The target is a bacterial cytoplasmic protein, or possibly one domain of it.

Target sequence: MEKTVLFAFRGDPLCFVHVLLNALDLKRRGQEGLIVLEGESVKLVGPMSESGHFLNPLYKKAKEAGLIYGACKACATKLDALAPIEKEGIPLVGDMANHPSMGAFIEKGYKIITF

Starting nanobody, numbered sequentially rather than by an antibody scheme: EVQLVESGGGLVQTGDSLRLSCAASGSTSGIYASAWFRQAPGKQRELVARVYAGDLTNYADFAKVRFTISRDTAKQTVYLQMSSLRPEDTAVYYCAVHAGYKMYWGQGTQVTVSS

This is the structural model for those sequences.
Amino acid sequence: MEKTVLFAFRGDPLCFVHVLLNALDLKRRGQEGLIVLEGESVKLVGPMSESGHFLNPLYKKAKEAGLIYGACKACATKLDALAPIEKEGIPLVGDMANHPSMGAFIEKGYKIITF
Amino acid sequence: EVQLVESGGGLVQTGDSLRLSCAASGSTSGIYASAWFRQAPGKQRELVARVYAGDLTNYADFAKVRFTISRDTAKQTVYLQMSSLRPEDTAVYYCAVHAGYKMYWGQGTQVTVSS
Repeated sequence: MEKTVLFAFRGDPLCFVHVLLNALDLKRRGQEGLIVLEGESVKLVGPMSESGHFLNPLYKKAKEAGLIYGACKACATKLDALAPIEKEGIPLVGDMANHPSMGAFIEKGYKIITF
Repeated sequence: EVQLVESGGGLVQTGDSLRLSCAASGSTSGIYASAWFRQAPGKQRELVARVYAGDLTNYADFAKVRFTISRDTAKQTVYLQMSSLRPEDTAVYYCAVHAGYKMYWGQGTQVTVSS
């Protein structure tokens, strides 16, 4: 089974829609496609969780499918995004100086794609 | 549909260990992630740990050192090993699985840690 992790750095919803679509597409193809929220993308969690946001349907689908692996601990702290992330039950990841390690995923056989 | 049955909860003392079990039945071939959540009185349900089909794990900060999630795919069972239990670990613990685009929940098992 192919394993991919999608690291999202940009806080632009028009960029993030592609992260959501590709994670769902990988799953539809019988592959594993996980999302790690990094950088300014951590700020999207609050808005995306609201029913009126245009990403909300895709966000809910990806979240209910378990595709959102976690969010960068350091980034969420620095950008004041902790509260929405905790409310949504998204784990904080900080195994590399409070940032998610890409190397840890590589060691487990994941392909890395950054957005 | 997936049915989940938790077991292993109970009343224990501070410092004790417990192992929770969650047996899955029904349409289990589509399960790609399993998780434990907990809900203490007056608090929101929160993730404790998740394990993906590729053996990638993720833990809440409070659980990283003291709790271990594992699975036995032959028995369709996921476990939560809890050690060094404290009164603040008192909660209803829920098993959950991600299958298809849905999340399925067990009924919960009470864990009470006395001082």

All structures and binding effects here are computed predictions, not measurements.

The first design is N58A, in the binder's CDR2, where the asparagine hydrogen-bonds to the backbone of target Y69 and rests against Y69 and P91. Introduced into the binder, N58A gives a predicted affinity that is roughly conserved. Alanine loses the hydrogen bond but still meets both loop residues, which suggests that the bond is dispensable. The starting design remains the running best.

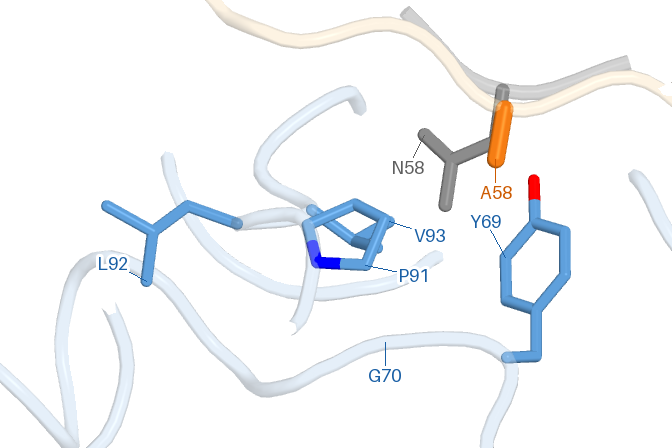
N58A near target Y69, P91 and L92, with the old side chain gray, the new one orange and the target's residues blue. Each close-up shows one of several predicted models, with close polar atoms joined by dashes; some don't hold up in repeat predictions, and the text doesn't count them.

Y52P, also in CDR2, replaces a tyrosine that lies against target L34 and Y69 and hydrogen-bonds to the backbone of G66. With Y52P in place, predicted binding falls sharply, and the binder has no reliable placement. Proline offers neither the broad aromatic face nor the hydroxyl, and may also distort the loop.

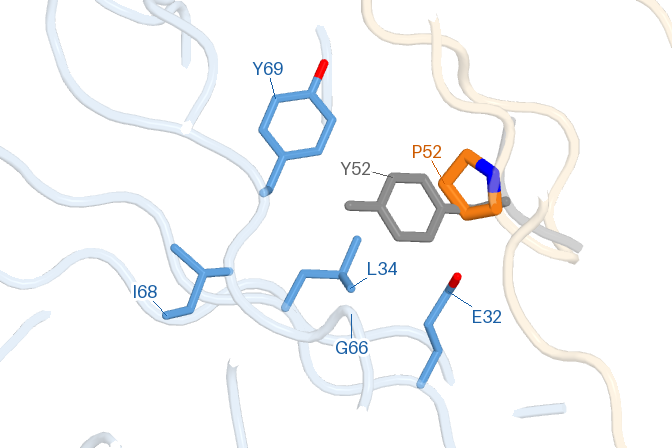
Y52P laid onto the earlier design's pose, near target L34, G66 and Y69.

G54D adds a side chain where the binder's CDR2 only grazes target K3 and E32, both on strands. With G54D in place, the target is predicted to be engaged far worse than by the running best. No dependable pose emerges. Aspartate could in principle pair with K3, but repulsion from E32 or simple crowding may dominate.

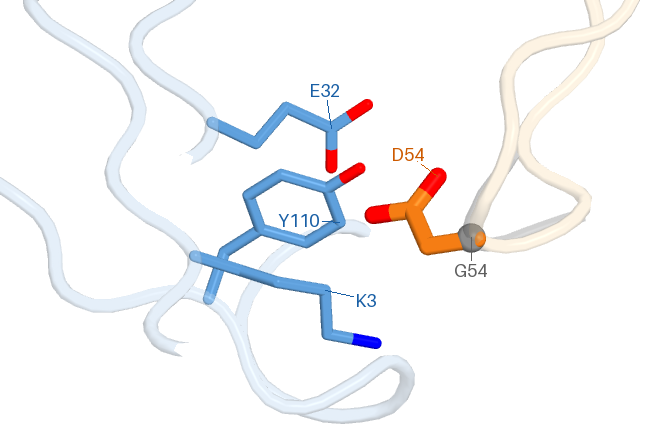
G54D laid onto the earlier design's pose, near target K3, E32 and Y110.

In CDR3, H98S replaces a histidine that sits against target A65 and G66 and hydrogen-bonds to the backbone of E64 and G66, where a helix ends. Swap in H98S and the nanobody ends up a weaker binder in the prediction. Its position on the target becomes uncertain. Serine is probably too short to reach the backbone groups that the imidazole ring engages.

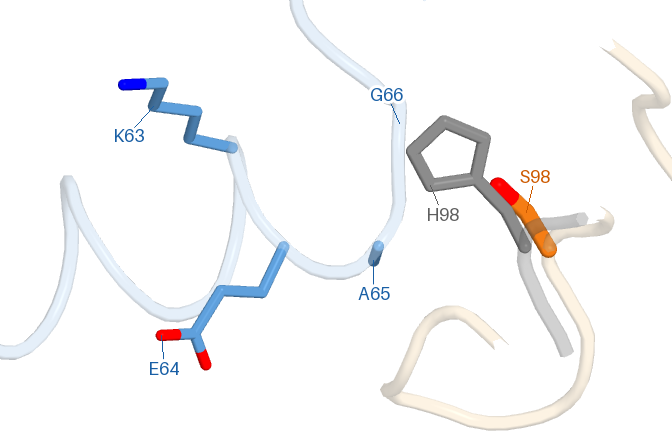
H98S near target E64, A65 and G66.

Y101D replaces a CDR3 tyrosine resting on the target's helical residues L24, K27 and K61. The Y101D variant is expected to show binding on par with the running best. Aspartate only brushes K27, and binder H98 loses its hydrogen bond to target G66. Attraction to the nearby lysines might compensate, or the ring may contribute little in this design. The replacement is not kept.

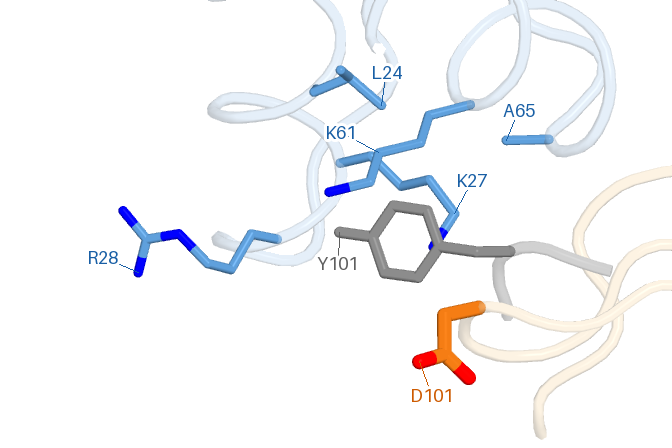
Y101D near target L24, K27 and K61.

Y52M returns to the binder tyrosine that contacts target L34, Y69 and the G66 backbone. Introduced into the binder, Y52M gives a predicted affinity that is severely compromised. As with proline, the complex cannot be modelled with confidence. Since a flexible, hydrophobic side chain is no substitute either, the site probably needs the flat ring, its hydroxyl, or both.

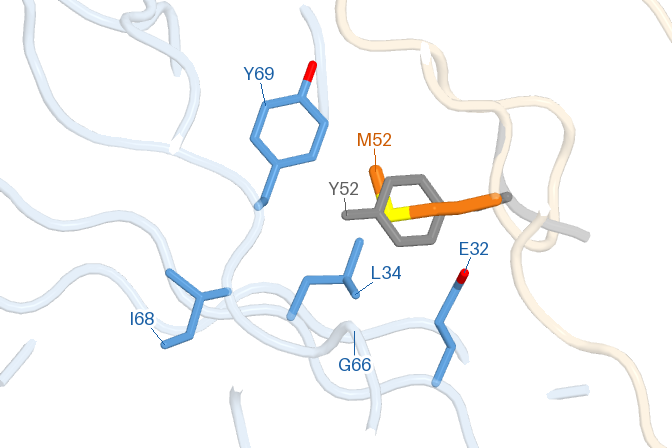
Y52M laid onto the earlier design's pose, near target L34, G66 and Y69.

N58G removes the binder side chain that touches target Y69 and P91 and bonds to the Y69 backbone. With N58G in place, computed binding drops steeply, leaving no trustworthy pose. Alanine does without the same hydrogen bond, so the likelier cause is the missing beta carbon, which provides nonpolar contact and restrains the binder's backbone.

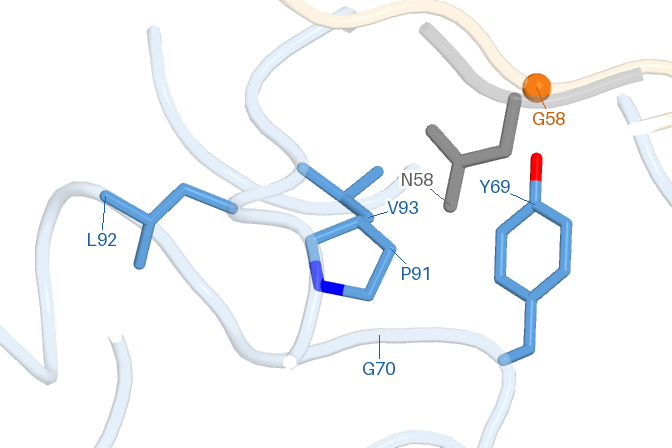
N58G near target Y69, P91 and L92.

Y101R puts a positive charge in place of the binder ring lying on target L24, K27 and K61. With Y101R in place, the target is predicted to be engaged about as well as by the running best. Arginine makes only glancing contact with K27. Binder framework residue K64 gains a hydrogen bond to the backbone of target L92, while binder L56 leaves target K108 and binder H98 loses its bond to target G66. Opposite charges fare alike here, so charge is unlikely to be decisive. The running best is unchanged.

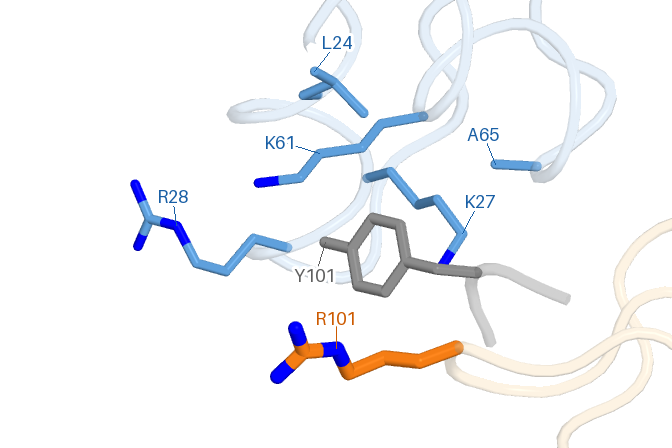
Y101R near target L24, K27 and K61.

A53K+Y101R changes the binder's CDR2 alanine that skims target E32, along with the tyrosine on target L24, K27 and K61. Swap in A53K+Y101R and the binder is expected to bind much like the running best. The lysine reaches target M1, and the arginine again just grazes K27. Since Y101R alone is also neutral, the M1 contact seems to add little. Neither replacement is carried forward.

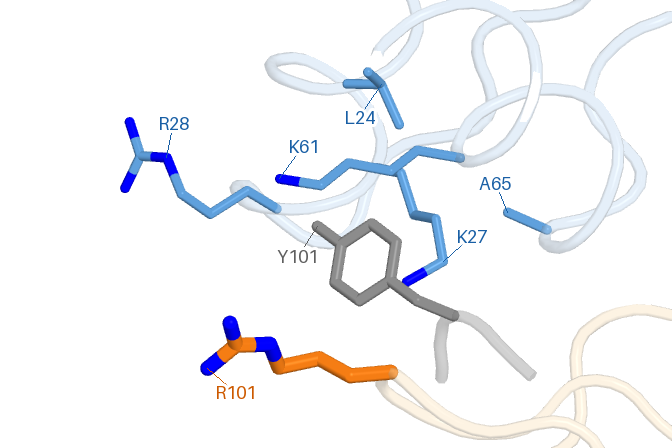
The Y101R replacement of this pair, near target L24, K27 and K61.

A53R+G54S changes neighboring CDR2 residues with little hold on the target: the alanine is marginally in contact with target E32, and the glycine with K3 and E32. The A53R+G54S variant is predicted to show stronger binding than the running best. Serine hydrogen-bonds to target E32 and Y110, while arginine finds no lasting partner. A small, neutral hydroxyl plausibly suits this polar spot, though neither replacement is tried alone, so the credit belongs to the pair. This design becomes the running best.

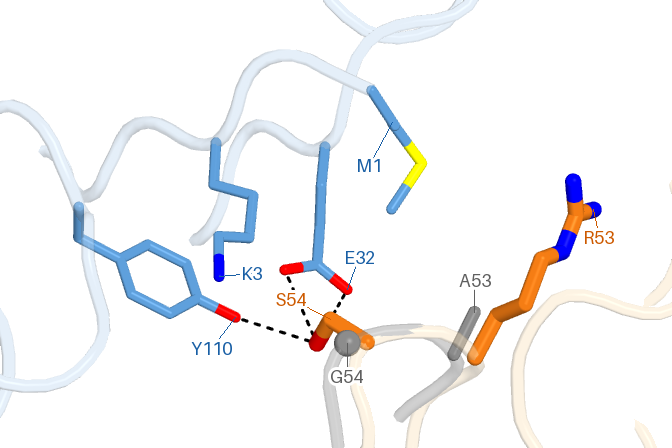
A53R+G54S near target M1, K3, E32 and Y110.

N58A now goes into this new background, where the asparagine still touches target Y69 and P91 and bonds to the Y69 backbone. Introduced into the binder, N58A gives a predicted affinity that is greatly improved. Alanine keeps the contact with both residues, binder K64 gains a hydrogen bond to the backbone of target L92, and binder L56 slips off target K108. The smaller side chain may let the altered CDR2 settle differently, although the contacts do not fully explain why a previously neutral replacement now helps. The running best now carries A53R+G54S+N58A.

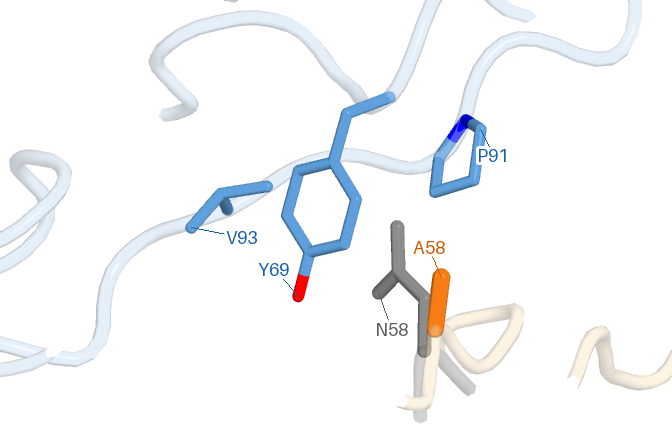
N58A near target Y69, P91 and V93.

K102S replaces a CDR3 lysine that has no persistent contact with the target. With K102S in place, predicted binding falls a long way. Serine comes only fleetingly against target E64, and the contacts do not account for the loss. The lysine might support the loop's shape or attract that glutamate from a distance.

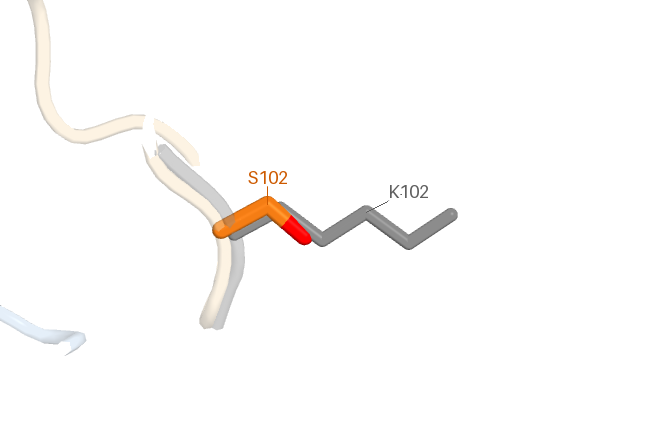
K102S, with no target residue close enough to be drawn.

Y101A trims the binder tyrosine on target L24, K27 and K61 to a methyl group. With Y101A in place, the target is predicted to be engaged much worse than by the running best. Alanine hardly reaches K27, binder H98 no longer sits against target G66, and binder Y52 picks up target E32. Aspartate and arginine give up the ring's contacts at no evident cost, but in the starting background. Either the ring matters more now, or those larger, polar side chains supply something alanine cannot.

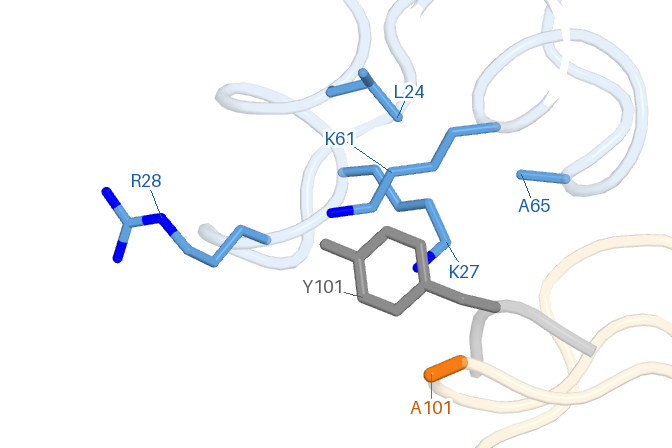
Y101A near target L24, K27 and K61.

S54L replaces the binder serine that hydrogen-bonds to target E32 and Y110. Swap in S54L and the nanobody ends up a far weaker binder in the prediction, without a credible pose. Leucine cannot make those bonds and brings nonpolar bulk into a polar site. Together with the aspartate result, this suggests a spot with little room for anything larger than serine.

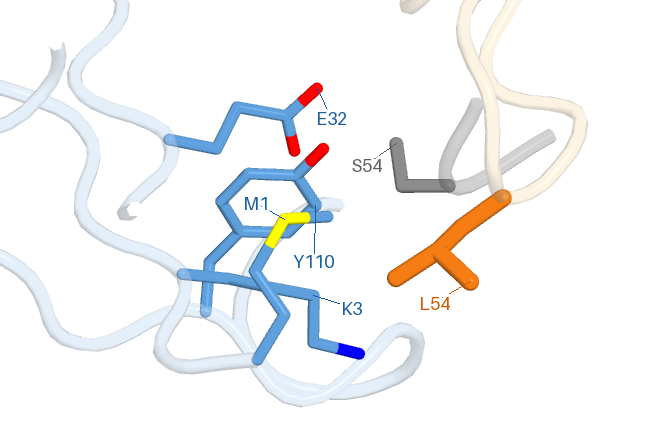
S54L near target K3, E32 and Y110.

In the binder's CDR1, Y32S replaces a tyrosine that leans on target K27 and A65 and hydrogen-bonds to the A65 backbone. The Y32S variant is predicted to show stronger binding than the running best. Serine only skims those residues, but binder L56 regains target K108 and binder M103, in CDR3, now rests on target E64. Removing the ring may let the other loops seat more closely, outweighing its own contacts. Y32S joins the running best.

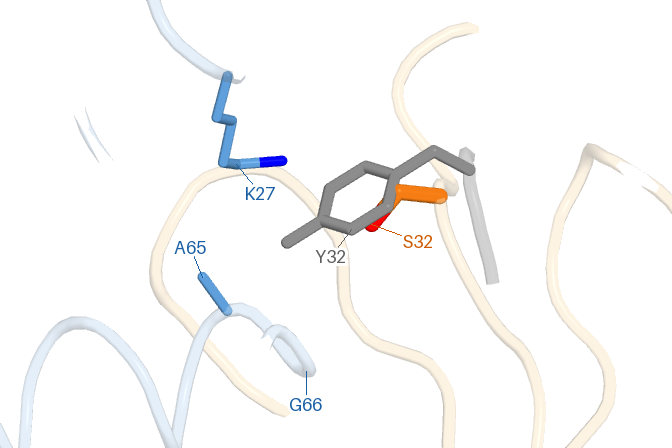
Y32S near target K27, A65 and G66.

H98M replaces the binder histidine that lies on target A65 and G66 and bonds to the backbone of E64 and G66. Introduced into the binder, H98M gives a predicted affinity that is compromised. Methionine retains only the A65 contact, and a new hydrogen bond from binder R50 to the backbone of target I68 does not make up the difference. Serine is polar but short, and methionine is long but nonpolar, so the position seems to need reach and hydrogen bonding together.

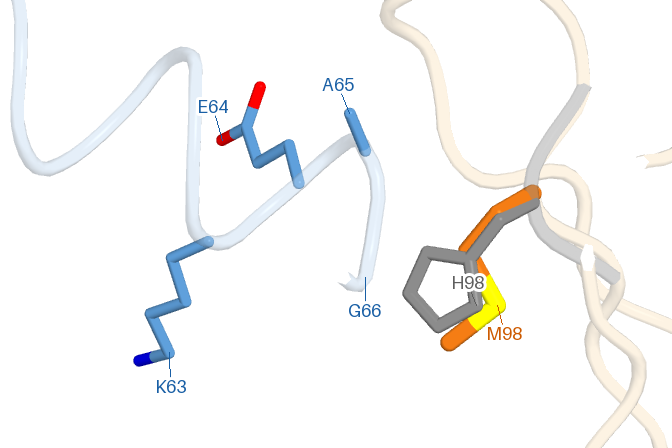
H98M near target E64, A65 and G66.

The best design overall is therefore Y32S+A53R+G54S+N58A, which is predicted to bind far better than the starting nanobody. Its interface is modelled with confidence, and in it binder R53 rests on target M1 while binder S54 also touches target K3.

Final sequence: EVQLVESGGGLVQTGDSLRLSCAASGSTSGISASAWFRQAPGKQRELVARVYRSDLTAYADFAKVRFTISRDTAKQTVYLQMSSLRPEDTAVYYCAVHAGYKMYWGQGTQVTVSS

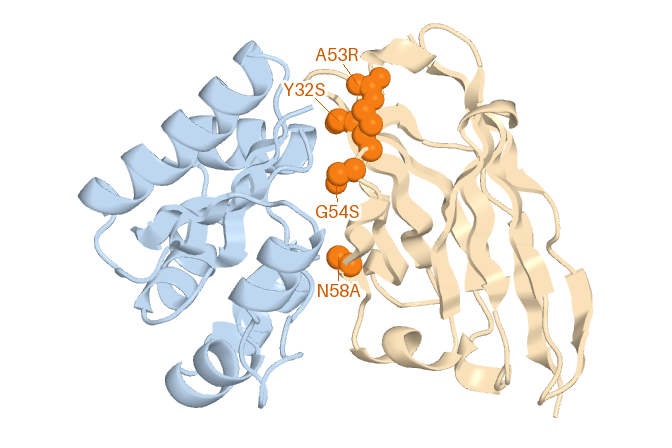
The whole final complex, with the target pale blue, the binder pale orange and the side chains that differ from the start as orange spheres.

The predictions favor a binder anchored through CDR2. Position 52 is best left as tyrosine, against target L34 and Y69 and bonded to the G66 backbone, rather than proline or methionine. Position 54 suits a small hydrogen-bonding side chain facing target E32 and Y110, as serine provides alongside binder R53, and disfavors aspartate and leucine. At 58, alanine is preferred against target Y69 and P91 once those replacements are present, while glycine goes too far.

In CDR3, the predictions favor histidine at 98 for the target backbone around E64 and G66, and lysine over serine at 102 despite its lack of steady contact. Tyrosine is the safest choice at 101, where charged residues are tolerated in the starting design but alanine is costly in the improved one. At CDR1 position 32, a small serine is preferred to tyrosine.

The remaining supports are never varied, so their preferences are unknown. They include binder L56 against target Y69, F105, K108 and Y110, binder L47 on target P91, and the salt bridge from binder D61 to target K73. The backbones of binder T57 and G100 also hydrogen-bond to target Y69 and K27, respectively. Around these, the predictions favor keeping the tyrosine at 52 and the histidine at 98, with compact side chains at 32, 54 and 58.